# Fitting a nanobody to an oily, polar loop on a bacteriophage protein

How does a binder cover a greasy surface without smothering the polar groups beside it? This site on a bacteriophage protein is mostly loop, with exposed aromatic rings among charged side chains and backbone groups that need hydrogen bonds. Burying the rings can pay, but any polar group that loses its water needs a new partner.

The target sequence: MSQFIGTSMPRGFAGEITRGFFDFTTEVHKNNGTVTAFGVPVKLDGQTVAATTANTDAVYGFAVREYGQVDAAGVQKADILTVLRRGYMVVKTAGGTPALGGTVYLKTDGTITADKGTNTAIPGCTFMGAADASGLVEIAFNI

The starting binder, a 113-residue nanobody: QVQLQESGGGLVQPGGSLRLSCAASGTDIRYSAMGWYRQAPGKERELVASIYGSGRTDYAESVEGRFTISRDNVKNTLYLQMNSLKPEDTAMYYCRDGIRNSWGQGTQVTVSS

Predicted structure:
């Protein structure tokens, strides 16, 4: 039933952990400086995390939206990130028609899509339904 | 450094009500997954209610319909409204930021005649 709960703040944002009754796993990692958004896939870079730049990159997890700093241009600049390793999250799709159980694919530009094309399936990652008009959609990762 | 401060516990009769508060600093609870846990003597700590960034809530079956988790994003404060309290609700109640894995010190709720 609830579209809005509590304040008038709109619901749903990229990087939102959405369910699981605290049955989710996160890790805190240093950002190597390349992760500039929330709800995006990340890869390991030694002891840090980095933005993915190839569809063959191994997705380690997804950047969680949390209390953070952005610069004057609105770009996320946090030196420390929380990374979702297992659970449910809202992400923004770069295309396709997400549907419950659908495969999440990694594009070379670090975005995700429902379109297979030449994109690479992210292991353990499925859409939990359709995207909204803004392209926001829930995924399950390593459930 | 996340700090969580619970208040509002106390002694209450069966069937009574209490409202717990958890004032947060060093985090913005609007973006986090926040929860209330309880621990009765000799038992493991159990999650009883959670609220997520979108405002969606989950409850343990033992408290559903009686407890309501909510938050005030302006005051950065989490609440637990507890109605129809039973002796088995007697416990130390803890606030938790599940993303940062931070805990408050707890507030005691005792339901006794």
């Amino acid at each position: 039933m609830s579209q809005f709960i509590g304040t008038s703040m709109p619901r749903g944002f990229a990087g939102e952990i959405t369910r699981g009754f605290f049955d989710f796993t996160t890790e805190v990692h240093k950002n190597n400086g390349t992760v500039t958004a929330f709800g995006v896939p990340v890869k390991l870079d030694g002891q840090t995390v980095a933005a993915t730049t190839a569809n063959t990159d191994a997705v380690y997890g997804f950047a969680v939206r949390e209390y953070g700093q952005v610069d004057a241009a609105g770009v996320q600049k946090a030196d420390i990130l929380t990374v979702l390793r297992r659970g449910y999250m809202v992400v923004k799709t770069a295309g396709g028609t997400p549907a419950l159980g659908g495969t999440v694919y990694l594009k070379t530009d670090g975005t995700i899509t429902a379109d297979k094309g030449t994109n690479t399936a992210i292991p353990g990652c499925t859409f939990m339904g359709a995207a909204d008009a803004s392209g926001l959609v829930e995924i399950a990762f390593n459930i | 450094q996340v700090q969580l401060q619970e208040s509002g516990g106390g002694l209450v009769q069966p069937g009574g009500s209490l409202r717990l508060s958890c004032a947060a600093s060093g985090t913005d609870i609007r973006y986090s997954a926040m929860g209330w846990y309880r621990q009765a003597p000799g038992k493991e700590r159990e999650l009883v209610a959670s609220i997520y960034g979108s405002g969606r809530t989950d409850y343990a079956e033992s408290v559903e319909g009686r407890f309501t988790i909510s938050r005030d994003n302006v005051k950065n404060t989490l609440y637990l409204q507890m109605n129809s309290l039973k002796p088995e609700d007697t416990a130390m109640y803890y606030c938790r930021d599940g993303i940062r894995n931070s805990w408050g010190q707890g507030t005691q709720v005792t339901v006794s005649s």

Numbering runs sequentially along each chain and follows no antibody scheme. All structures and outcomes here come from computer predictions, and none is measured.

At the start, the binder's A33, Y37, L47, S50, Y52 and R96 gather around the target's F22, while its CDR2 loop lies along target residues E16 to F22. The binder's CDR1 reaches the target's F13, R65 and Y67, and its CDR3 reaches I17, V64 and E66. Each trial alters the best design so far, the incumbent, and is compared with it.

## Trial 1: G98A

G98A, in CDR3, is computed to be favorable. The glycine only grazes the target's F22 and F24, whereas alanine rests against F22. The added methyl probably fills a small hydrophobic gap, and it may also steady the loop. This design becomes the incumbent.

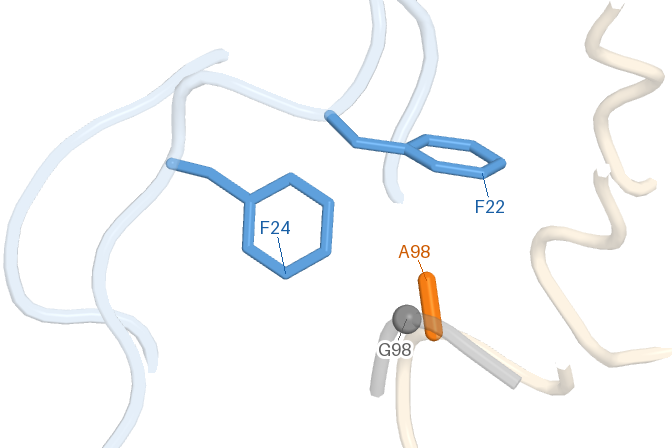
G98A beside the target's F22 and F24, with the old side chain in gray, the new one in orange and target residues in blue. Only one of the repeated predictions is pictured each time, with dashes for its possible hydrogen bonds; the text counts only contacts that most of the models share.

## Trial 2: G26V + A33W

With G26V + A33W, both in CDR1, predicted binding is much weaker. In the incumbent, G26 skims the target's Y67 and A33 sits against its F22. The variant has no reliable placement on the target. Tryptophan may be too large for the alanine's space, but the valine could also be responsible.

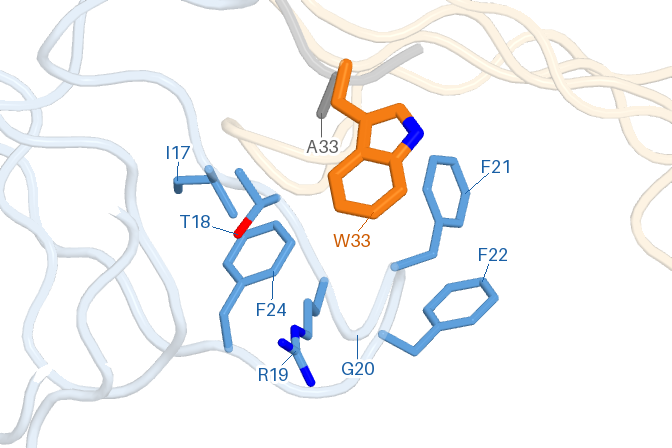
A33W with the target's I17 through F22 and F24.

## Trial 3: Y52M + R56Q

The CDR2 pair Y52M + R56Q is strongly disfavored by the calculation. The binder's Y52 lies against the target's I17, T18, R19 and F22 and hydrogen-bonds to the backbone of F21 and F22. Methionine touches I17, G20 and F21 without those bonds. Glutamine removes a positive charge near the target's R19, but also gives up R56's bond to the T18 backbone.

The binder shifts, and its A33, Y37 and S50 lose F22. Any relief of charge repulsion seems outweighed, though the two effects cannot be separated.

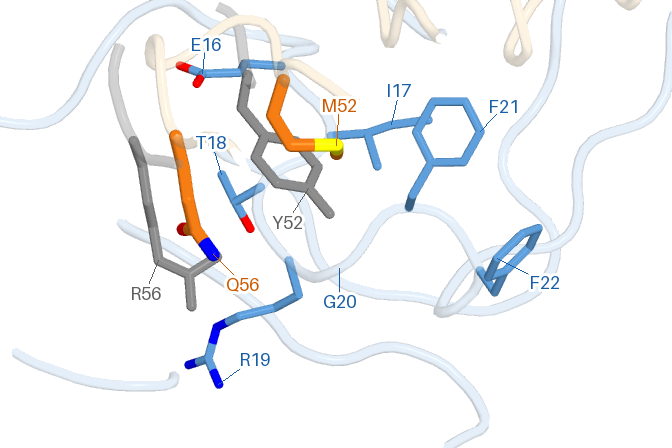
Y52M + R56Q with the target's E16 through F22.

## Trial 4: Y31H

Y31H, in CDR1, makes predicted binding far weaker. The tyrosine leans on the target's F13 and R65, where a broad ring suits both a phenyl group and arginine's flat, charged tip. Histidine yields no dependable model of the complex, perhaps because its smaller, more polar ring serves these neighbors poorly.

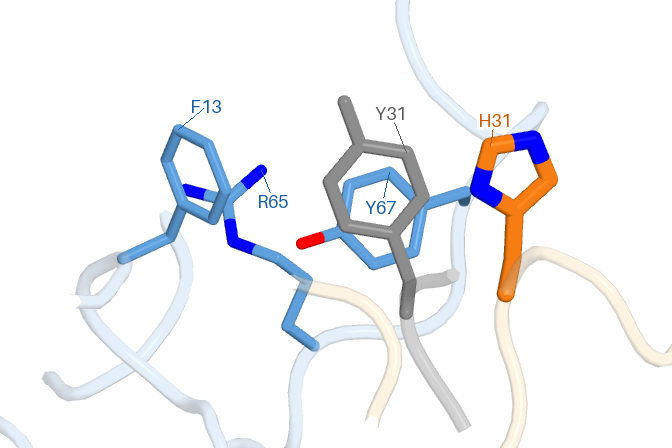
Y31H near the target's F13, R65 and Y67.

## Trial 5: T27V + S50T

T27V + S50T is computed to be highly unfavorable. The binder's T27, in CDR1, hardly reaches the target's Y67, while S50, in CDR2, sits against F21 and F22. The variant's position on the target is uncertain. Threonine's extra methyl might crowd those rings, or losing the hydroxyl at 27 might disturb CDR1.

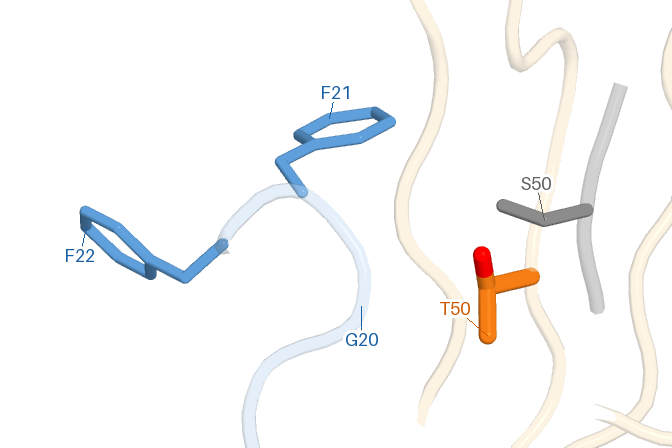
S50T beside the target's G20, F21 and F22.

## Trial 6: R30G + S50G

Predicted binding is stronger with R30G + S50G. Position 30, in CDR1, is only marginally in touch with the target's F13 before and after. At 50, glycine gives up serine's contact with the target's F21 and merely brushes F22, which the binder's Y37 also leaves.

In exchange, the binder's Y52 gains a hydrogen bond to the target's G20 backbone, and its D58 gains one to the F21 backbone. Removing the serine may let CDR2 settle more snugly, although neither substitution is tested alone. Both join G98A in the new incumbent.

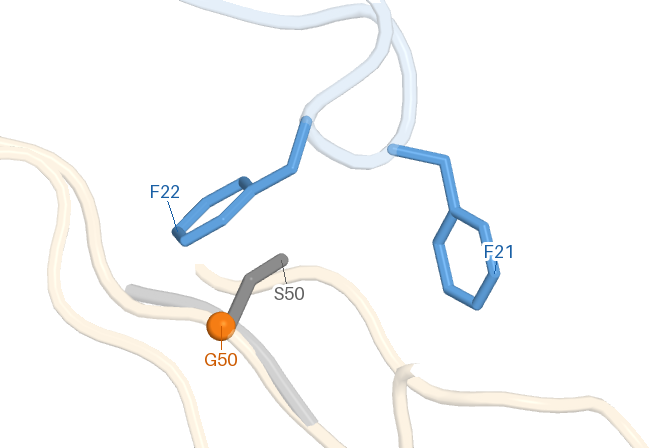
S50G beside the target's F21 and F22.

## Trial 7: G35E + D58W

The calculation heavily disfavors G35E + D58W, and no trustworthy binding arrangement emerges. The binder's G35, at the end of CDR1, lies just within reach of the target's F22, so glutamate could force a charge against a nonpolar ring. In CDR2, D58 touches the target's F21 and bonds to its backbone, a role that bulky tryptophan is unlikely to reproduce. Either could explain the loss.

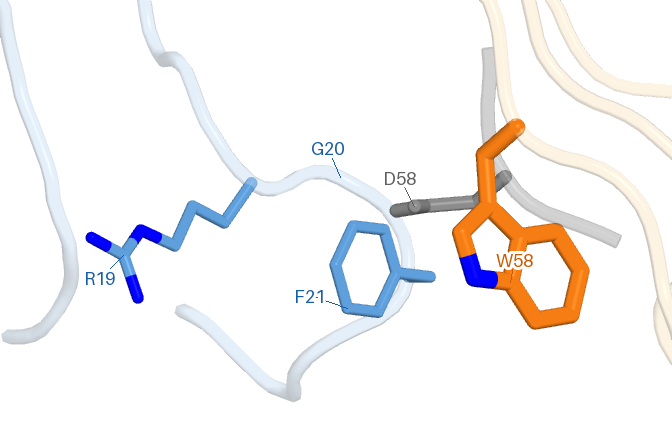
D58W near the target's R19, G20 and F21.

## Trial 8: Y52I

Y52I alone gives much weaker predicted binding. Isoleucine touches the target's T18 and F21 but makes none of tyrosine's backbone hydrogen bonds. The binder moves, with its A33 and A98 trading the target's F22 for F21 and its Y31 losing a hydrogen bond to R65. Hydrophobicity by itself appears insufficient here.

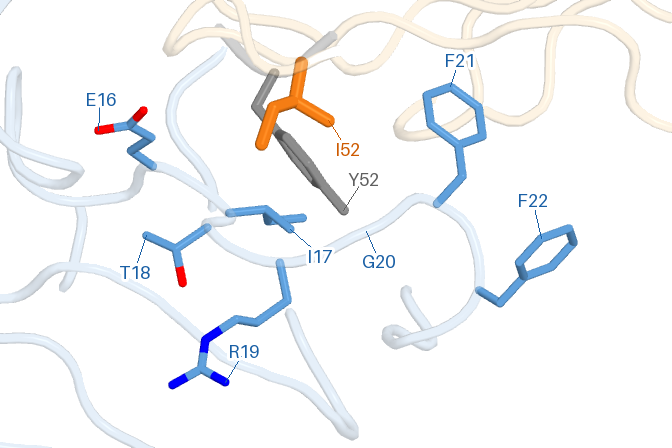
Y52I with the target's E16 through F22.

## Trial 9: Y52S

Y52S is also computed to be very unfavorable. Serine keeps a hydroxyl, but on a short side chain that bonds to the target's E16 instead of the G20 to F22 backbone. It touches T18 and F21 in a repositioned complex, where the binder's A33 loses F22 and D58 loses its bond to F21. Tyrosine's ring probably matters both as a contact surface and for delivering the hydroxyl to the right place.

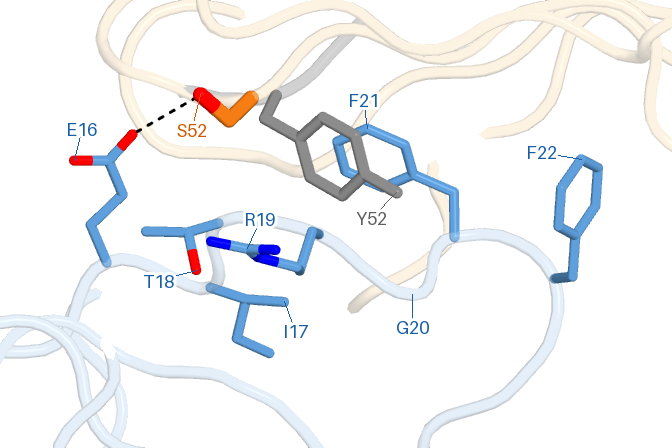
Y52S with the target's E16 through F22.

## Trial 10: M34F + Y52W

For M34F + Y52W, predicted binding is far weaker. Position 34, in CDR1, stays at the fringe of the target's F22. Tryptophan keeps tyrosine's contacts with I17, T18, R19 and F22, yet its backbone hydrogen bonds vanish, as does the one from the binder's D58. This suggests that covering the same residues is not enough, though M34F may contribute by disturbing the nanobody's core.

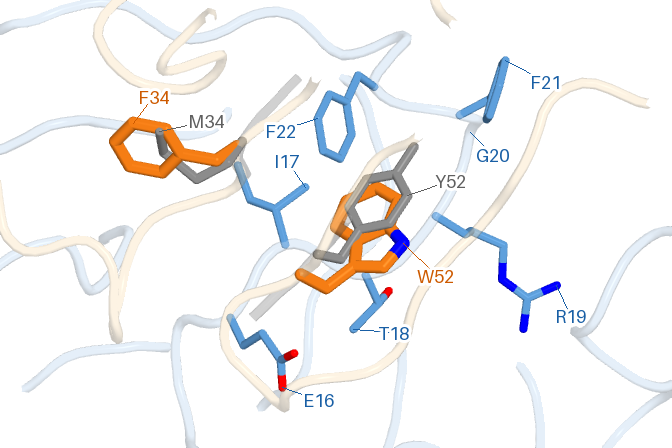
M34F + Y52W with the target's E16 through F22.

## Trial 11: Y52W + R100P

Y52W + R100P is sharply disfavored by the calculation, which cannot place the binder with confidence. Besides replacing Y52, the pair removes the salt bridge from the binder's R100, in CDR3, to the target's E66. Proline also constrains the loop. With tryptophan already under suspicion, proline's share is unknown.

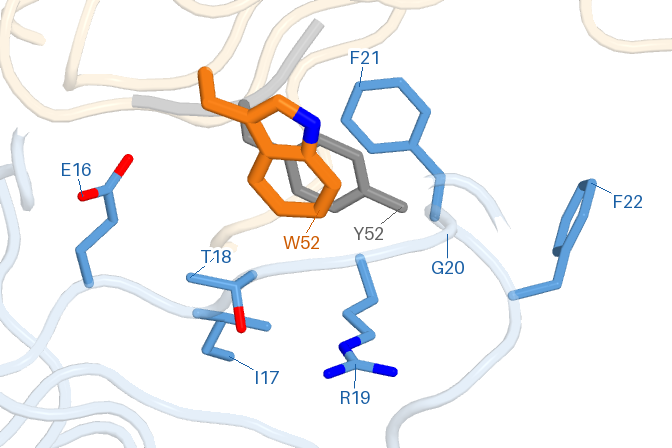
Y52W with the target's E16 through F22.

## Trial 12: Y52F + A98Y

Y52F + A98Y is computed to be strongly unfavorable and leaves the bound geometry unresolved. Phenylalanine lacks the hydroxyl that Y52 offers the target's backbone. Meanwhile, a large ring replaces the binder's A98, which by now nestles against the target's F22 and F24. Lost hydrogen bonds and crowding are both plausible causes.

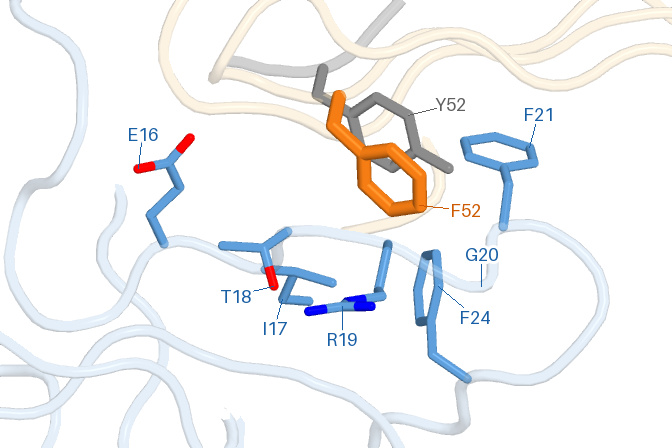
Y52F with the target's E16 through F21 and F24.

## Trial 13: G53S

G53S, in CDR2, gives weaker predicted binding, though less drastically. Where glycine only skirts the target's F13 and E16, serine contacts both and hydrogen-bonds to E16. However, the binder's neighboring S54 loses a hydrogen bond to that same glutamate. The new bond thus comes with a loss, and the turn may be more comfortable without a side chain at 53.

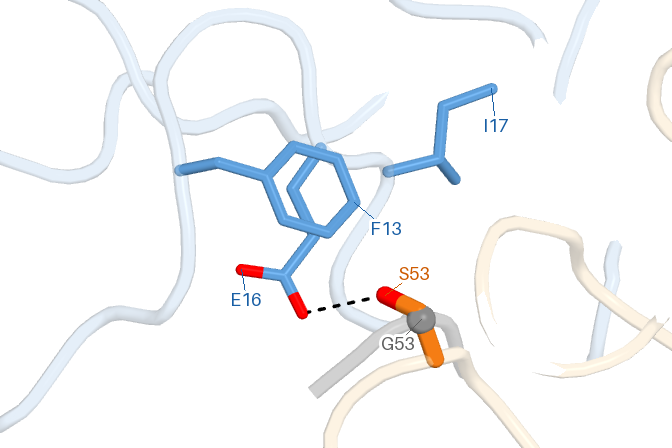
G53S near the target's F13, E16 and I17.

## Trial 14: D28R + G53L

Predicted binding becomes much weaker with D28R + G53L. In CDR1, arginine retains aspartate's contact with the target's Y67, while leucine at 53 presses against F13 and E16. The binder changes position, and its Y31 leaves the target's F13 and R65 for Y67. This fits a shortage of room at 53, but the charge reversal at 28 may matter too.

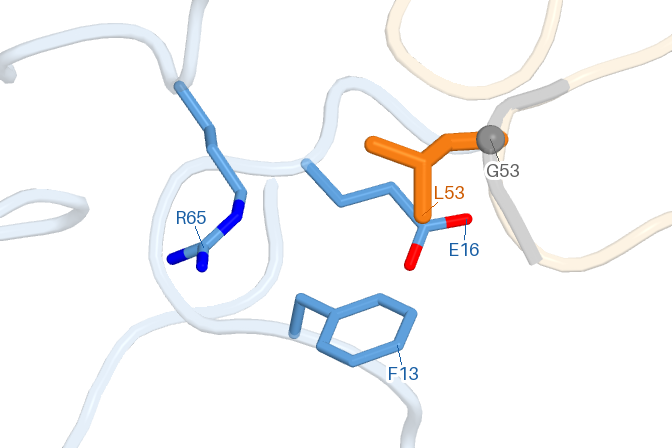
G53L near the target's F13, E16 and R65.

## Trial 15: G35N + S54N

The calculation strongly disfavors G35N + S54N. The binder's S54, in CDR2, holds the target's E16 through both side-chain and backbone hydrogen bonds. Asparagine's longer reach might upset that geometry, while asparagine at 35 could crowd the target's F22. Without a credible model of the complex, both remain guesses.

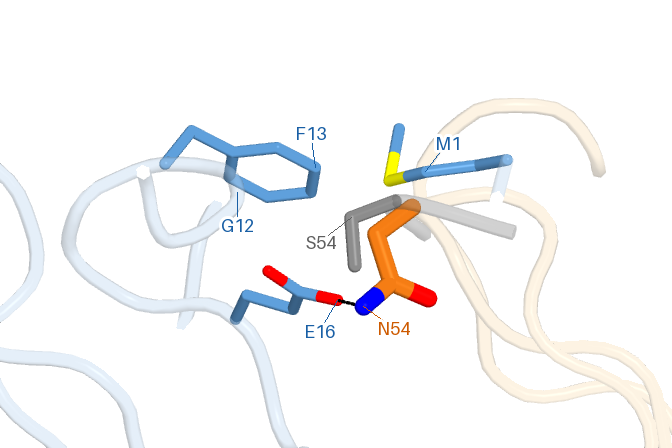
S54N near the target's M1, G12, F13 and E16.

## Trial 16: G35L + R100H

G35L + R100H is computed to be very unfavorable, again without a reliable bound structure. Leucine suits the target's F22 chemically but may not fit in a glycine's space. Histidine, shorter than arginine and mostly neutral, is a poor stand-in for the salt bridge to the target's E66. Neither effect is isolated.

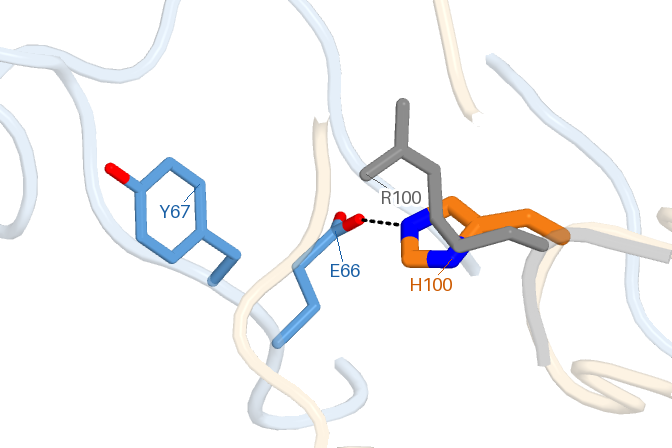
R100H near the target's E66 and Y67.

## The overall best design

The incumbent from trial 6 carries R30G + S50G + A98 in place of G98. Its predicted binding is much stronger than that of the starting nanobody, and its interface is modelled with confidence.

Its sequence: QVQLQESGGGLVQPGGSLRLSCAASGTDIGYSAMGWYRQAPGKERELVAGIYGSGRTDYAESVEGRFTISRDNVKNTLYLQMNSLKPEDTAMYYCRDAIRNSWGQGTQVTVSS

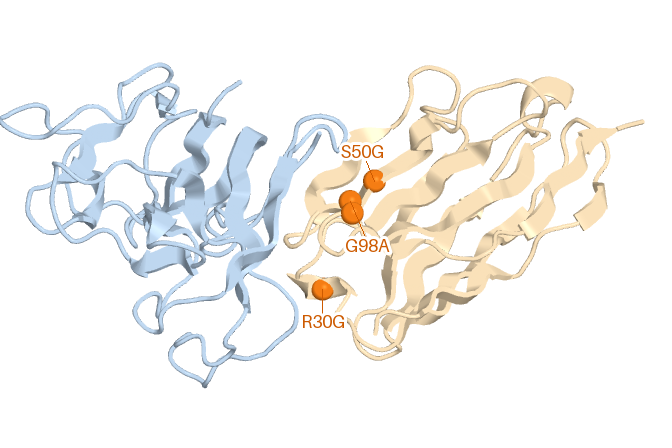
The whole final complex, with the target in pale blue, the binder in pale orange and side chains that differ from the start as orange spheres.

## What this target wants

The predictions most clearly favor tyrosine at binder position 52, with its ring against the target's loop and its hydroxyl at the G20 to F22 backbone. They also prefer tyrosine to histidine at 31, beside the target's F13 and R65, and glycine to serine at 53.

Around the target's F21, F22 and F24, they favor a compact nonpolar surface, supplied by the binder's A33, L47 and A98. Glycines at 30 and 50 are favored as a pair. Glycine at 35 seems worth keeping, although every replacement comes with another substitution.

The best model also pairs the binder's S54 with the target's E16, D58 with the F21 backbone, R100 with E66, I99 with I17 and V64, and D28 with Y67. None of these binder positions is tested alone.

The predictions argue against replacing either interface tyrosine and, more tentatively, against adding bulk near the target's F22 or giving up an established polar partner for extra contact.